Interviewer: A phenylalanine in a loop stands out at this site, near a helix bearing several acidic side chains. The target is a DUF302 domain-containing protein from a Thermoprotei archaeon, and the binder is a nanobody, numbered sequentially rather than by an antibody scheme.

The target sequence is: MRITKTFSIKGDAEKVFDYLVEYFTFKLEFPYRIRRVIPYDIENIFIPKTIIFERGSGMASFTGARIEKCKTTLRVTLVLKPEGEVLVTCDYDVKTYGTSLASDIAILKKEAEDMVKYIVESGV

The starting nanobody is: EVQLVESGGGQVETGGSLRLSCQASGSLSSLRLMAWFRQRPGKEREFVATIIIRFGLPTYGSSVKGRFTISRDNAKSTVYLQMNSLKPEDTAVYYCYANRYNRKSWGQGTQVTVSS

Predicted complex (target, then binder):
């Protein structure tokens, strides 16, 4: 199952990144761990360009457990735009067997939407 | 203002190792990140490594990835750069950097010389 969501967030890019990491690694019932980071190659950009998060297990994926427990790779890419805009793309790759349920897709889409809410409410 | 003091520079043979230290004047927890930059002879200052303090999250420049390791000791308010498998092209002045979102501080630099 692959799901991609892109958001535009106006604010300080370092705060956007820090709150984004906090959300995925500390604020979820089923938190992610950081697997890999890919930095910008431009001087004075002190946030990663891409963060790869992981959660869940192959066993949970195989048994059809809650989608949040399934093996998931979440690729988050930040694009810095003029005038303090940050485009955040969340690319979910969820290991599932069989047909993707609309309810599972909605859960993951809401998780990504709630990230934006968390960032904005934390004060960018 | 955060004061940064680098140490551990010196001369070493190709393939050797050095550990640089950067001591901050206050608690590391008050900073967002610390980083190392370097300026090679005749070149512009370039990024080497960062650590985002809150998350312990390191990143590395492509030329040093796999050879250098950034780490921290919160109790000593110190960040380290472990440099292994050193090459002559690693010869540079190494600068410590820290920021707290709106405030940026630089150290004075420490010379690293790698002889062939």
């Amino acid at each position: 199952m692959r799901i991609t969501k892109t958001f535009s967030i106006k604010g300080d890019a370092e705060k956007v990144f820090d709150y984004l990491v906090e959300y995925f690694t500390f604020k979820l019932e089923f938190p992610y761990r950081i697997r890999r980071v890919i930095p910008y190659d431009i001087e004075n950009i002190f946030i990663p360009k891409t963060i790869i998060f992981e959660r869940g297990s192959g066993m949970a994926s195989f048994t059809g457990a809650r989608i949040e427990k399934c093996k998931t790779t979440l690729r988050v890419t930040l694009v810095l735009k003029p005038e303090g805009e940050v485009l955040v793309t969340c690319d979910y790759d969820v290991k599932t067997y069989g047909t993707s349920l609309a309810s599972d897709i909605a859960i993951l889409k809401k998780e990504a939407e709630d990230m934006v809410k968390y960032i904005v409410e934390s004060g960018v | 203002e955060v004061q940064l003091v680098e140490s551990g520079g010196g001369q070493v043979e190709t393939g050797g190792s050095l550990r640089l230290s950067c001591q901050a004047s206050g608690s590391l927890s008050s900073l967002r990140l610390m980083a190392w930059f370097r300026q090679r002879p005749g070149k512009e200052r370039e990024f080497v490594a960062t650590i985002i303090i809150r998350f312990g999250l390191p990143t590395y420049g492509s030329s040093v990835k796999g050879r250098f390791t950034i780490s921290r000791d919160n109790a000593k308010s110190t960040v380290y750069l472990q440099m292994n498998s050193l090459k002559p092209e690693d010869t540079a002045v190494y600068y410590c950097y820290a920021n707290r979102y709106n405030r940026k501080s630089w150290g004075q630099g420490t010379q690293v010389t790698v002889s062939s």

What kind of evidence do we have?

Designer: All the structures and binding effects here are computed, and none is measured. That phenylalanine is the target's Phe46. Each variant is built on the best design so far and compared with it.

Interviewer: In the binder's CDR2, Arg54 forms a salt bridge with target Glu22, and Phe55 lies against target Asp18, Val21 and Phe26. What happens with Arg54→His and Phe55→Asn?

Designer: Predicted binding is reduced, and no reliable pose emerges. Losing a positive charge and a large hydrophobic ring could both matter, but their effects can't be separated.

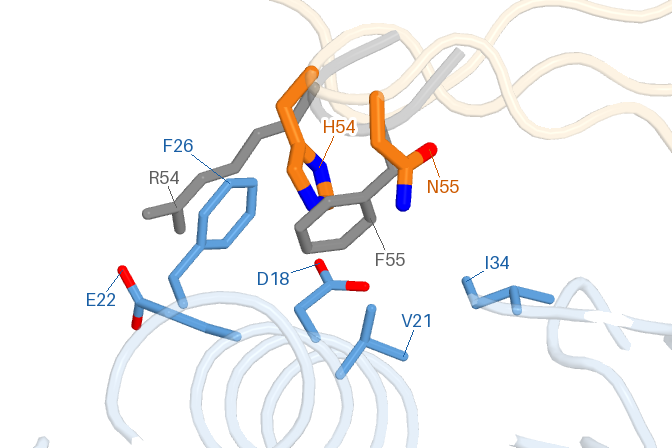
Arg54→His and Phe55→Asn overlaid on the earlier pose near target Val21, Glu22 and Phe26, with old side chains gray, new ones orange and target residues blue. Only one of the repeated predictions is pictured each time, with dashes for its possible hydrogen bonds; the discussion ignores those that don't recur across predictions.

Interviewer: Binder Arg32, in CDR1, forms salt bridges with target Glu14 and Asp18 and hydrogen-bonds to the Phe46 backbone. Binder Tyr97, in CDR3, rests on Phe46. What about Arg32→Ser with Tyr97→Arg?

Designer: The pair is computed to be unfavorable, leaving the binder's placement uncertain. Serine probably cannot link the acidic helix to the loop, and arginine may be a poor substitute for the aromatic ring.

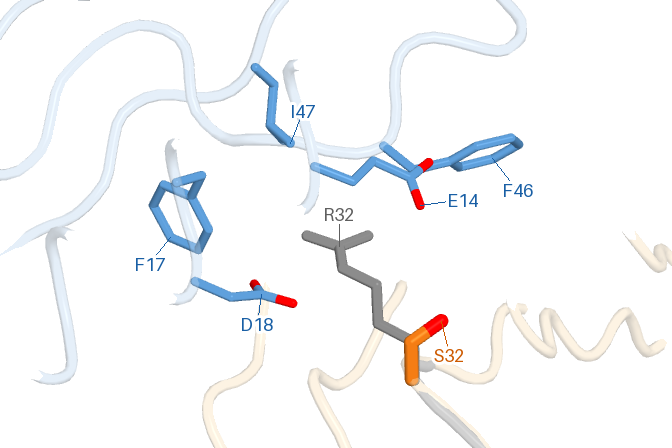
Arg32→Ser overlaid on the earlier pose near target Glu14, Asp18 and Phe46.

Interviewer: In CDR2, Ile52 touches target Phe17, while Leu57 touches target Phe17, Ile34 and Val37. How do Ile52→His and Leu57→Ile fare?

Designer: Predicted binding is essentially unchanged, so the starting design stays. His52 hydrogen-bonds to target Asp18, and Ile57 keeps Ile34 and Val37, but neither packs against Phe17. A polar gain may offset a hydrophobic loss.

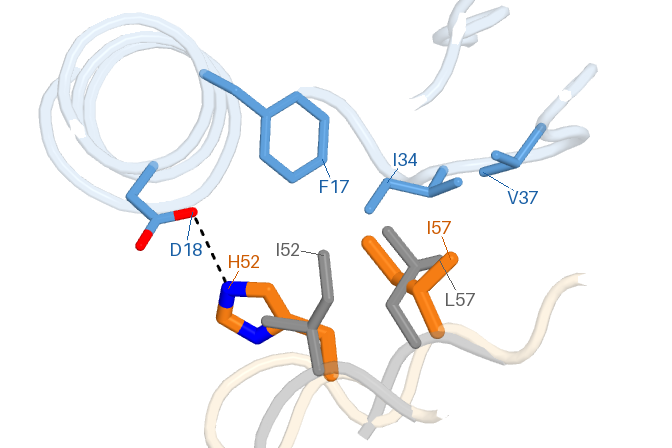
Ile52→His and Leu57→Ile beside target Phe17, Asp18, Ile34 and Val37.

Interviewer: The binder's Tyr101, in CDR3, lies against target Glu14 and Lys15 and hydrogen-bonds to Asp18. Suppose Tyr101→Arg accompanies Arg32→Gln, at the position that pairs with those acids.

Designer: Predicted affinity decreases, with no dependable pose. The net charge is preserved, which suggests that where the charge sits, or the tyrosine's packing, matters too.

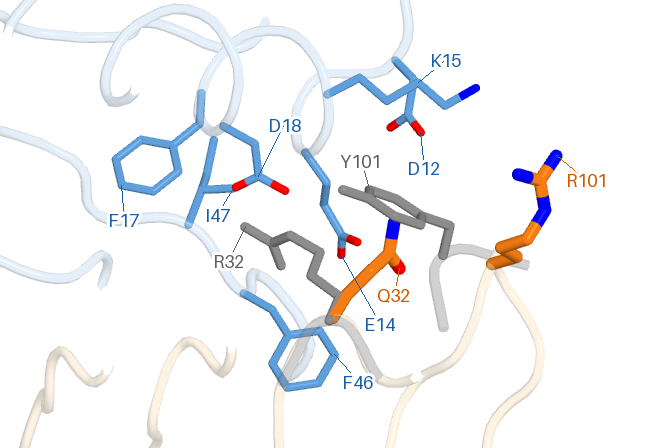
Arg32→Gln and Tyr101→Arg overlaid on the earlier pose near target Glu14, Lys15 and Asp18.

Interviewer: And Arg32→Ala with Leu57→Phe, altering both the salt-bridging residue and the one on target Phe17, Ile34 and Val37?

Designer: That is predicted to be harmful, and the complex is poorly defined. Alanine cannot form salt bridges, and phenylalanine might crowd the hydrophobic patch. Either could be responsible.

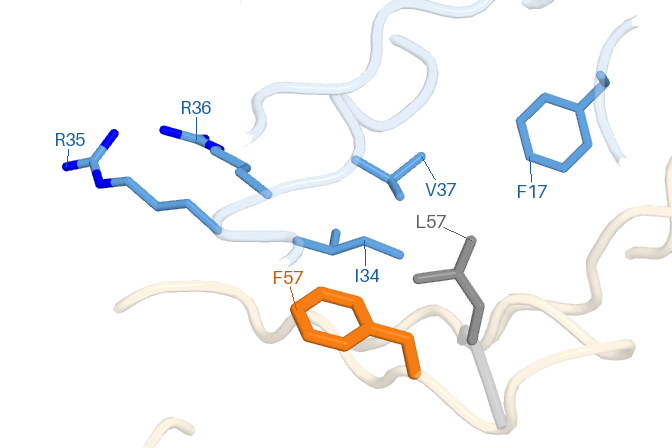
Leu57→Phe beside target Phe17, Ile34 and Val37.

Interviewer: Binder Thr59, in CDR2, touches target Val37 and Pro39. What comes of Thr59→Trp together with Leu57→Ile on that same patch?

Designer: Predicted affinity increases greatly, making this the best design so far, and both changes carry forward. Trp59 keeps threonine's partners, reaches target Ile45, Phe46 and Pro48, and hydrogen-bonds to the Ile45 backbone. Ile57 holds Ile34 and Val37. The binder's framework Phe37 and Phe47 now meet Ile45, and its Phe55 adds Glu22. The broad indole plausibly covers loop surface that threonine cannot reach, though neither change is isolated.

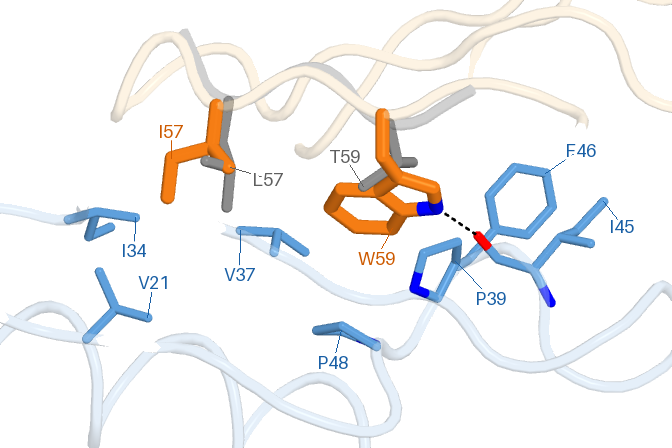
Thr59→Trp and Leu57→Ile with target Ile34, Val37, Pro39, Ile45, Phe46 and Pro48.

Interviewer: So binder Phe55 now sits against target Asp18, Val21, Glu22 and Phe26. What does Phe55→Tyr do?

Designer: It is computed to be strongly unfavorable. Tyr55 only grazes Asp18, Glu22 and Phe26, and loses Val21. The added hydroxyl may keep the ring from settling against the helix.

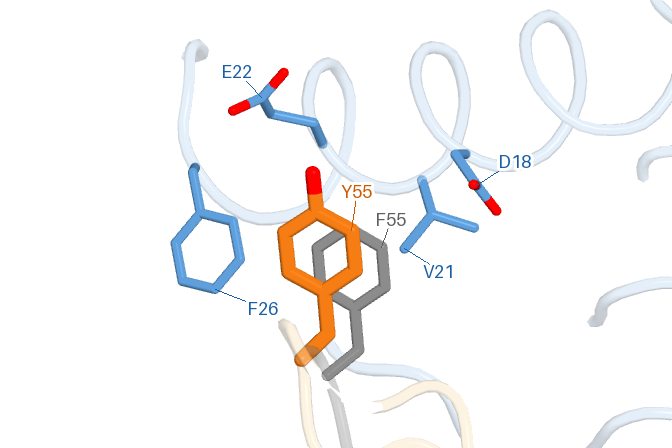
Phe55→Tyr beside target Asp18, Val21, Glu22 and Phe26.

Interviewer: Leu33, in the binder's CDR1, contacts target Phe46. How about Leu33→Phe?

Designer: Predicted binding is sharply reduced, and no trustworthy pose remains. Aromatic rings often pair well, but this space may not accommodate a bulkier, more rigid side chain.

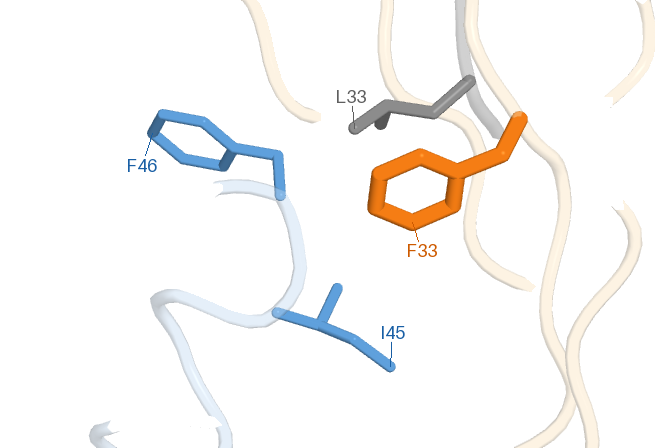
Leu33→Phe near target Ile45 and Phe46.

Interviewer: Binder Ile57 rests on the target's strand residues Ile34 and Val37. What follows from Ile57→Val?

Designer: Predicted affinity decreases. Val57 keeps Ile34 but loses Val37, although binder Ala35 picks up target Phe46. One carbon smaller, valine seems unable to span the patch.

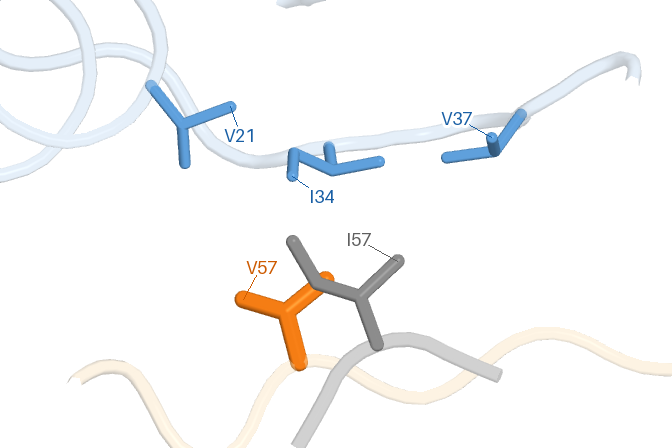
Ile57→Val beside target Val21, Ile34 and Val37.

Interviewer: Take Phe55→Tyr, on the target helix, with Tyr97→Asp, where the binder's tyrosine meets target Phe46.

Designer: The combination is predicted to be very harmful, with no convincing placement. Tyr55 alone already carries a large predicted penalty, so the cost of Asp97 is unclear, though a carboxylate seems ill suited to a hydrophobic loop surface.

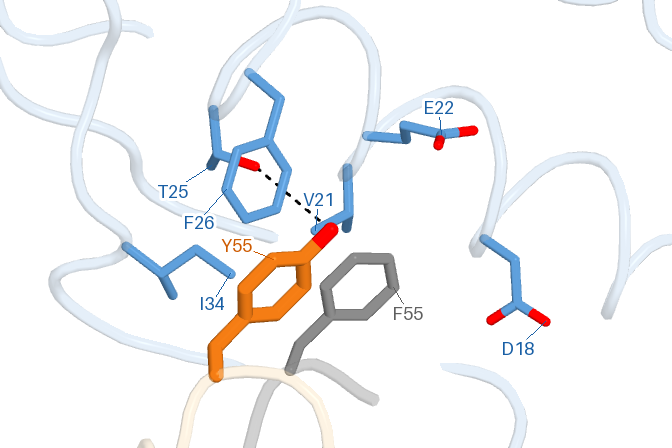
Phe55→Tyr near target Asp18, Val21, Glu22 and Phe26.

Interviewer: What about Leu33→Val, next to target Phe46, plus Arg54→Tyr, where arginine lies along target Glu22 and pairs with its charge?

Designer: Predicted binding is reduced. Val33 still touches Phe46, as binder Ala35 now does, while Tyr54 packs against target Phe26 instead of Glu22. That aromatic contact may not repay the salt bridge, and valine may fit less well than leucine.

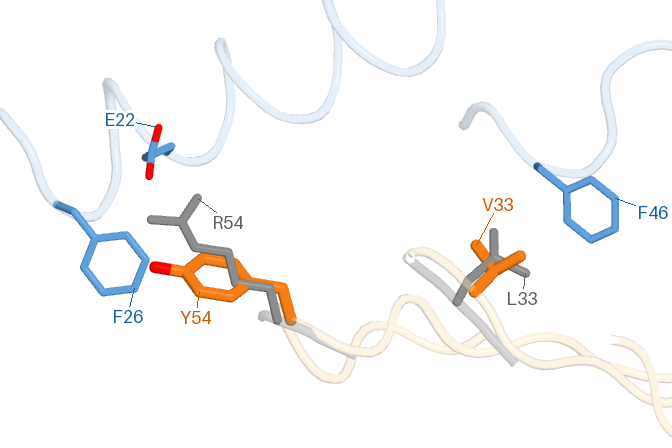
Leu33→Val and Arg54→Tyr with target Glu22, Phe26 and Phe46.

Interviewer: Pro58, in the binder's CDR2, has no consistent contact with the target. What does Pro58→Ile bring?

Designer: It is computed to be highly favorable and joins the best design so far. Ile58 itself merely brushes target Val37. Binder Ile57 gains target Phe17 and binder Phe47 gains target Glu43, while Trp59 loses its hydrogen bond to the Ile45 backbone. The effect looks indirect: removing proline's backbone constraint may let its neighbors seat better.

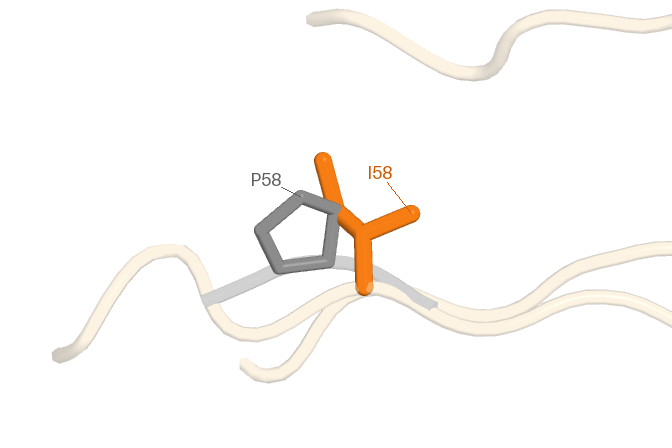
Pro58→Ile, with no target residue near enough to be drawn.

Interviewer: How does the binder respond to Leu33→Ile, against target Phe46, and Ile58→Val, at that light contact with Val37?

Designer: Predicted affinity decreases steeply, though both contacts persist. Binder Ala35 and Thr50 gain Phe46, and Trp59 recovers its bond to the Ile45 backbone. However, Trp59 loses target Ile47, and binder Phe47 loses target Glu43. These mixed shifts don't readily explain so large a drop.

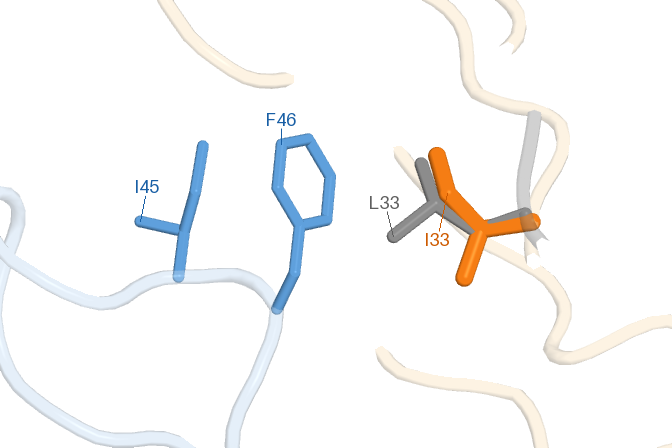
Leu33→Ile beside target Ile45 and Phe46.

Interviewer: In CDR3, Asn99 skims target Glu14 and Phe46, and Arg100 has no lasting target contact. What of Asn99→Ser with Arg100→Asn?

Designer: Predicted binding is improved, and both are kept in the best design so far. Ser99 only grazes Phe46, and Asn100 still has no regular partner. The contacts don't account for the gain, and neither change can be credited alone.

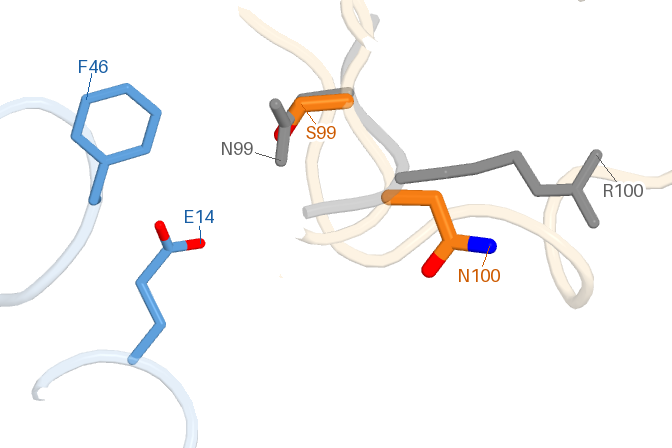
Asn99→Ser and Arg100→Asn near target Glu14 and Phe46.

Interviewer: Consider Arg32→Ser and Phe55→Leu. The arginine ties target Glu14 and Asp18 to the Phe46 backbone, and the ring covers the helix from Asp18 to Phe26.

Designer: Together they are computed to be strongly unfavorable, and the pose is unresolved. The salt bridges cannot survive, and leucine, though hydrophobic, lacks a broad flat face. Both losses may contribute.

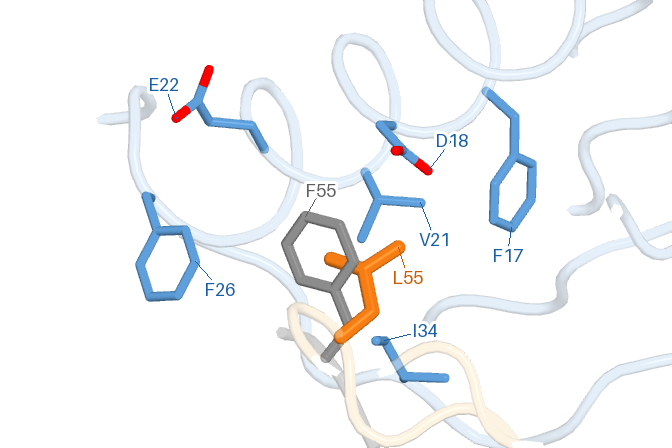
Phe55→Leu overlaid on the earlier pose near target Asp18, Val21, Glu22 and Phe26.

Interviewer: What happens with Arg54→Gln and Tyr101→Gln, replacing the binder's partner for target Glu22 and its contact with Glu14, Lys15 and Asp18?

Designer: The pair is predicted to be harmful. Gln54 hardly reaches Glu22, Gln101 makes no sustained contact, and binder Arg32 loses its packing against Asp18. Glutamine can hydrogen-bond, but apparently that doesn't make up for the missing charge and ring.

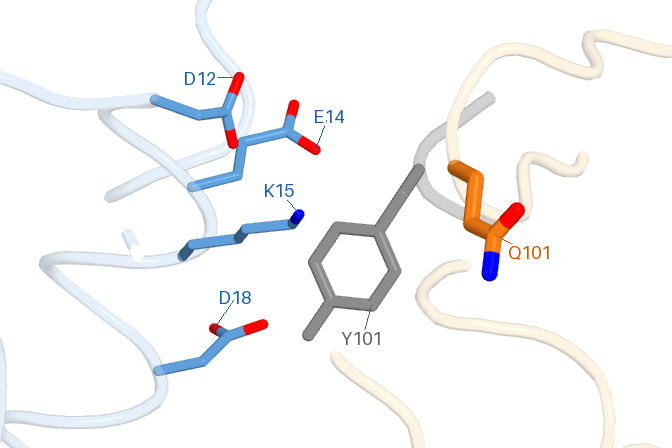
Tyr101→Gln near target Glu14, Lys15 and Asp18.

Interviewer: And Leu33→Trp, at the binder position facing target Phe46?

Designer: Predicted binding is greatly reduced. Trp33 reaches target Glu14, Phe17, Phe46 and Ile47, and the binder's Phe37 and Phe47 gain Phe46, but the pose shifts. Binder Arg32 loses its salt bridge to Glu14 and its backbone hydrogen bond, while binder Glu46 comes close to the like-charged target Glu43. The bulky ring seems to win contacts by displacing better ones.

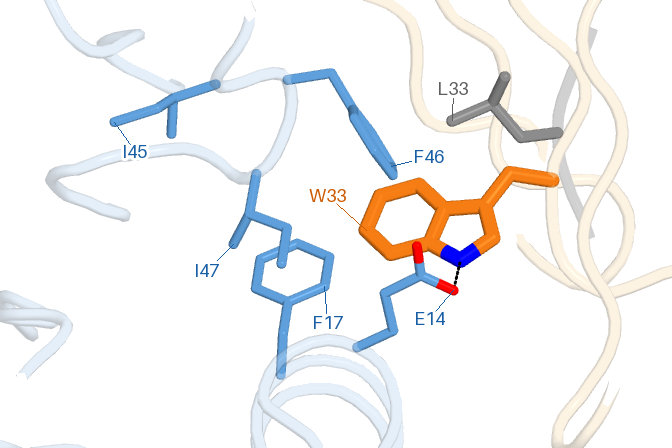
Leu33→Trp among target Glu14, Phe17, Ile45, Phe46 and Ile47.

Interviewer: Which design comes out best overall?

Designer: The one carrying Leu57→Ile, Pro58→Ile, Thr59→Trp, Asn99→Ser and Arg100→Asn. Its predicted binding is greatly improved over the start, and its interface is modelled with confidence.

Its sequence is: EVQLVESGGGQVETGGSLRLSCQASGSLSSLRLMAWFRQRPGKEREFVATIIIRFGIIWYGSSVKGRFTISRDNAKSTVYLQMNSLKPEDTAVYYCYASNYNRKSWGQGTQVTVSS

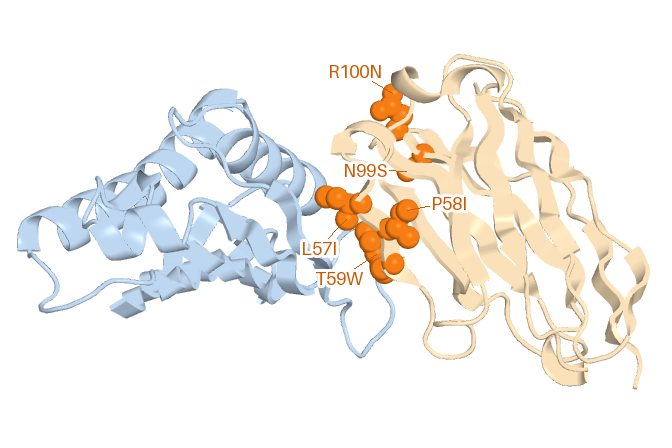
The whole final complex, with the target pale blue, the binder pale orange and side chains that differ from the start shown as orange spheres.

Interviewer: What does this target want from a binder?

Designer: Along the target's acidic helix, the predictions favor binder Arg32 pairing with Glu14 and Asp18, Arg54 pairing with Glu22, and Tyr101 hydrogen-bonding to Asp18. Those positions only ever change alongside others, so their individual worth is uncertain. The case for an unsubstituted phenyl ring at binder position 55, against target Val21 and Phe26, is more direct.

On the hydrophobic surface, they favor binder Ile52 or a comparable contact by target Phe17, Ile57 spanning Phe17, Val21, Ile34 and Val37, and isoleucine over proline at position 58. Trp59 covers target Val37, Pro39 and the loop from Ile45 to Pro48. Leucine suits binder position 33 beside target Phe46, while the binder's Phe37, Phe47 and Tyr97 gather around target Ile45. Small polar residues at binder positions 99 and 100 are favored as a pair, for unclear reasons.

The predictions argue against aromatic bulk at binder position 33, a hydroxyl on the ring at 55, shortening 57, and combinations that remove the arginines facing the acidic helix.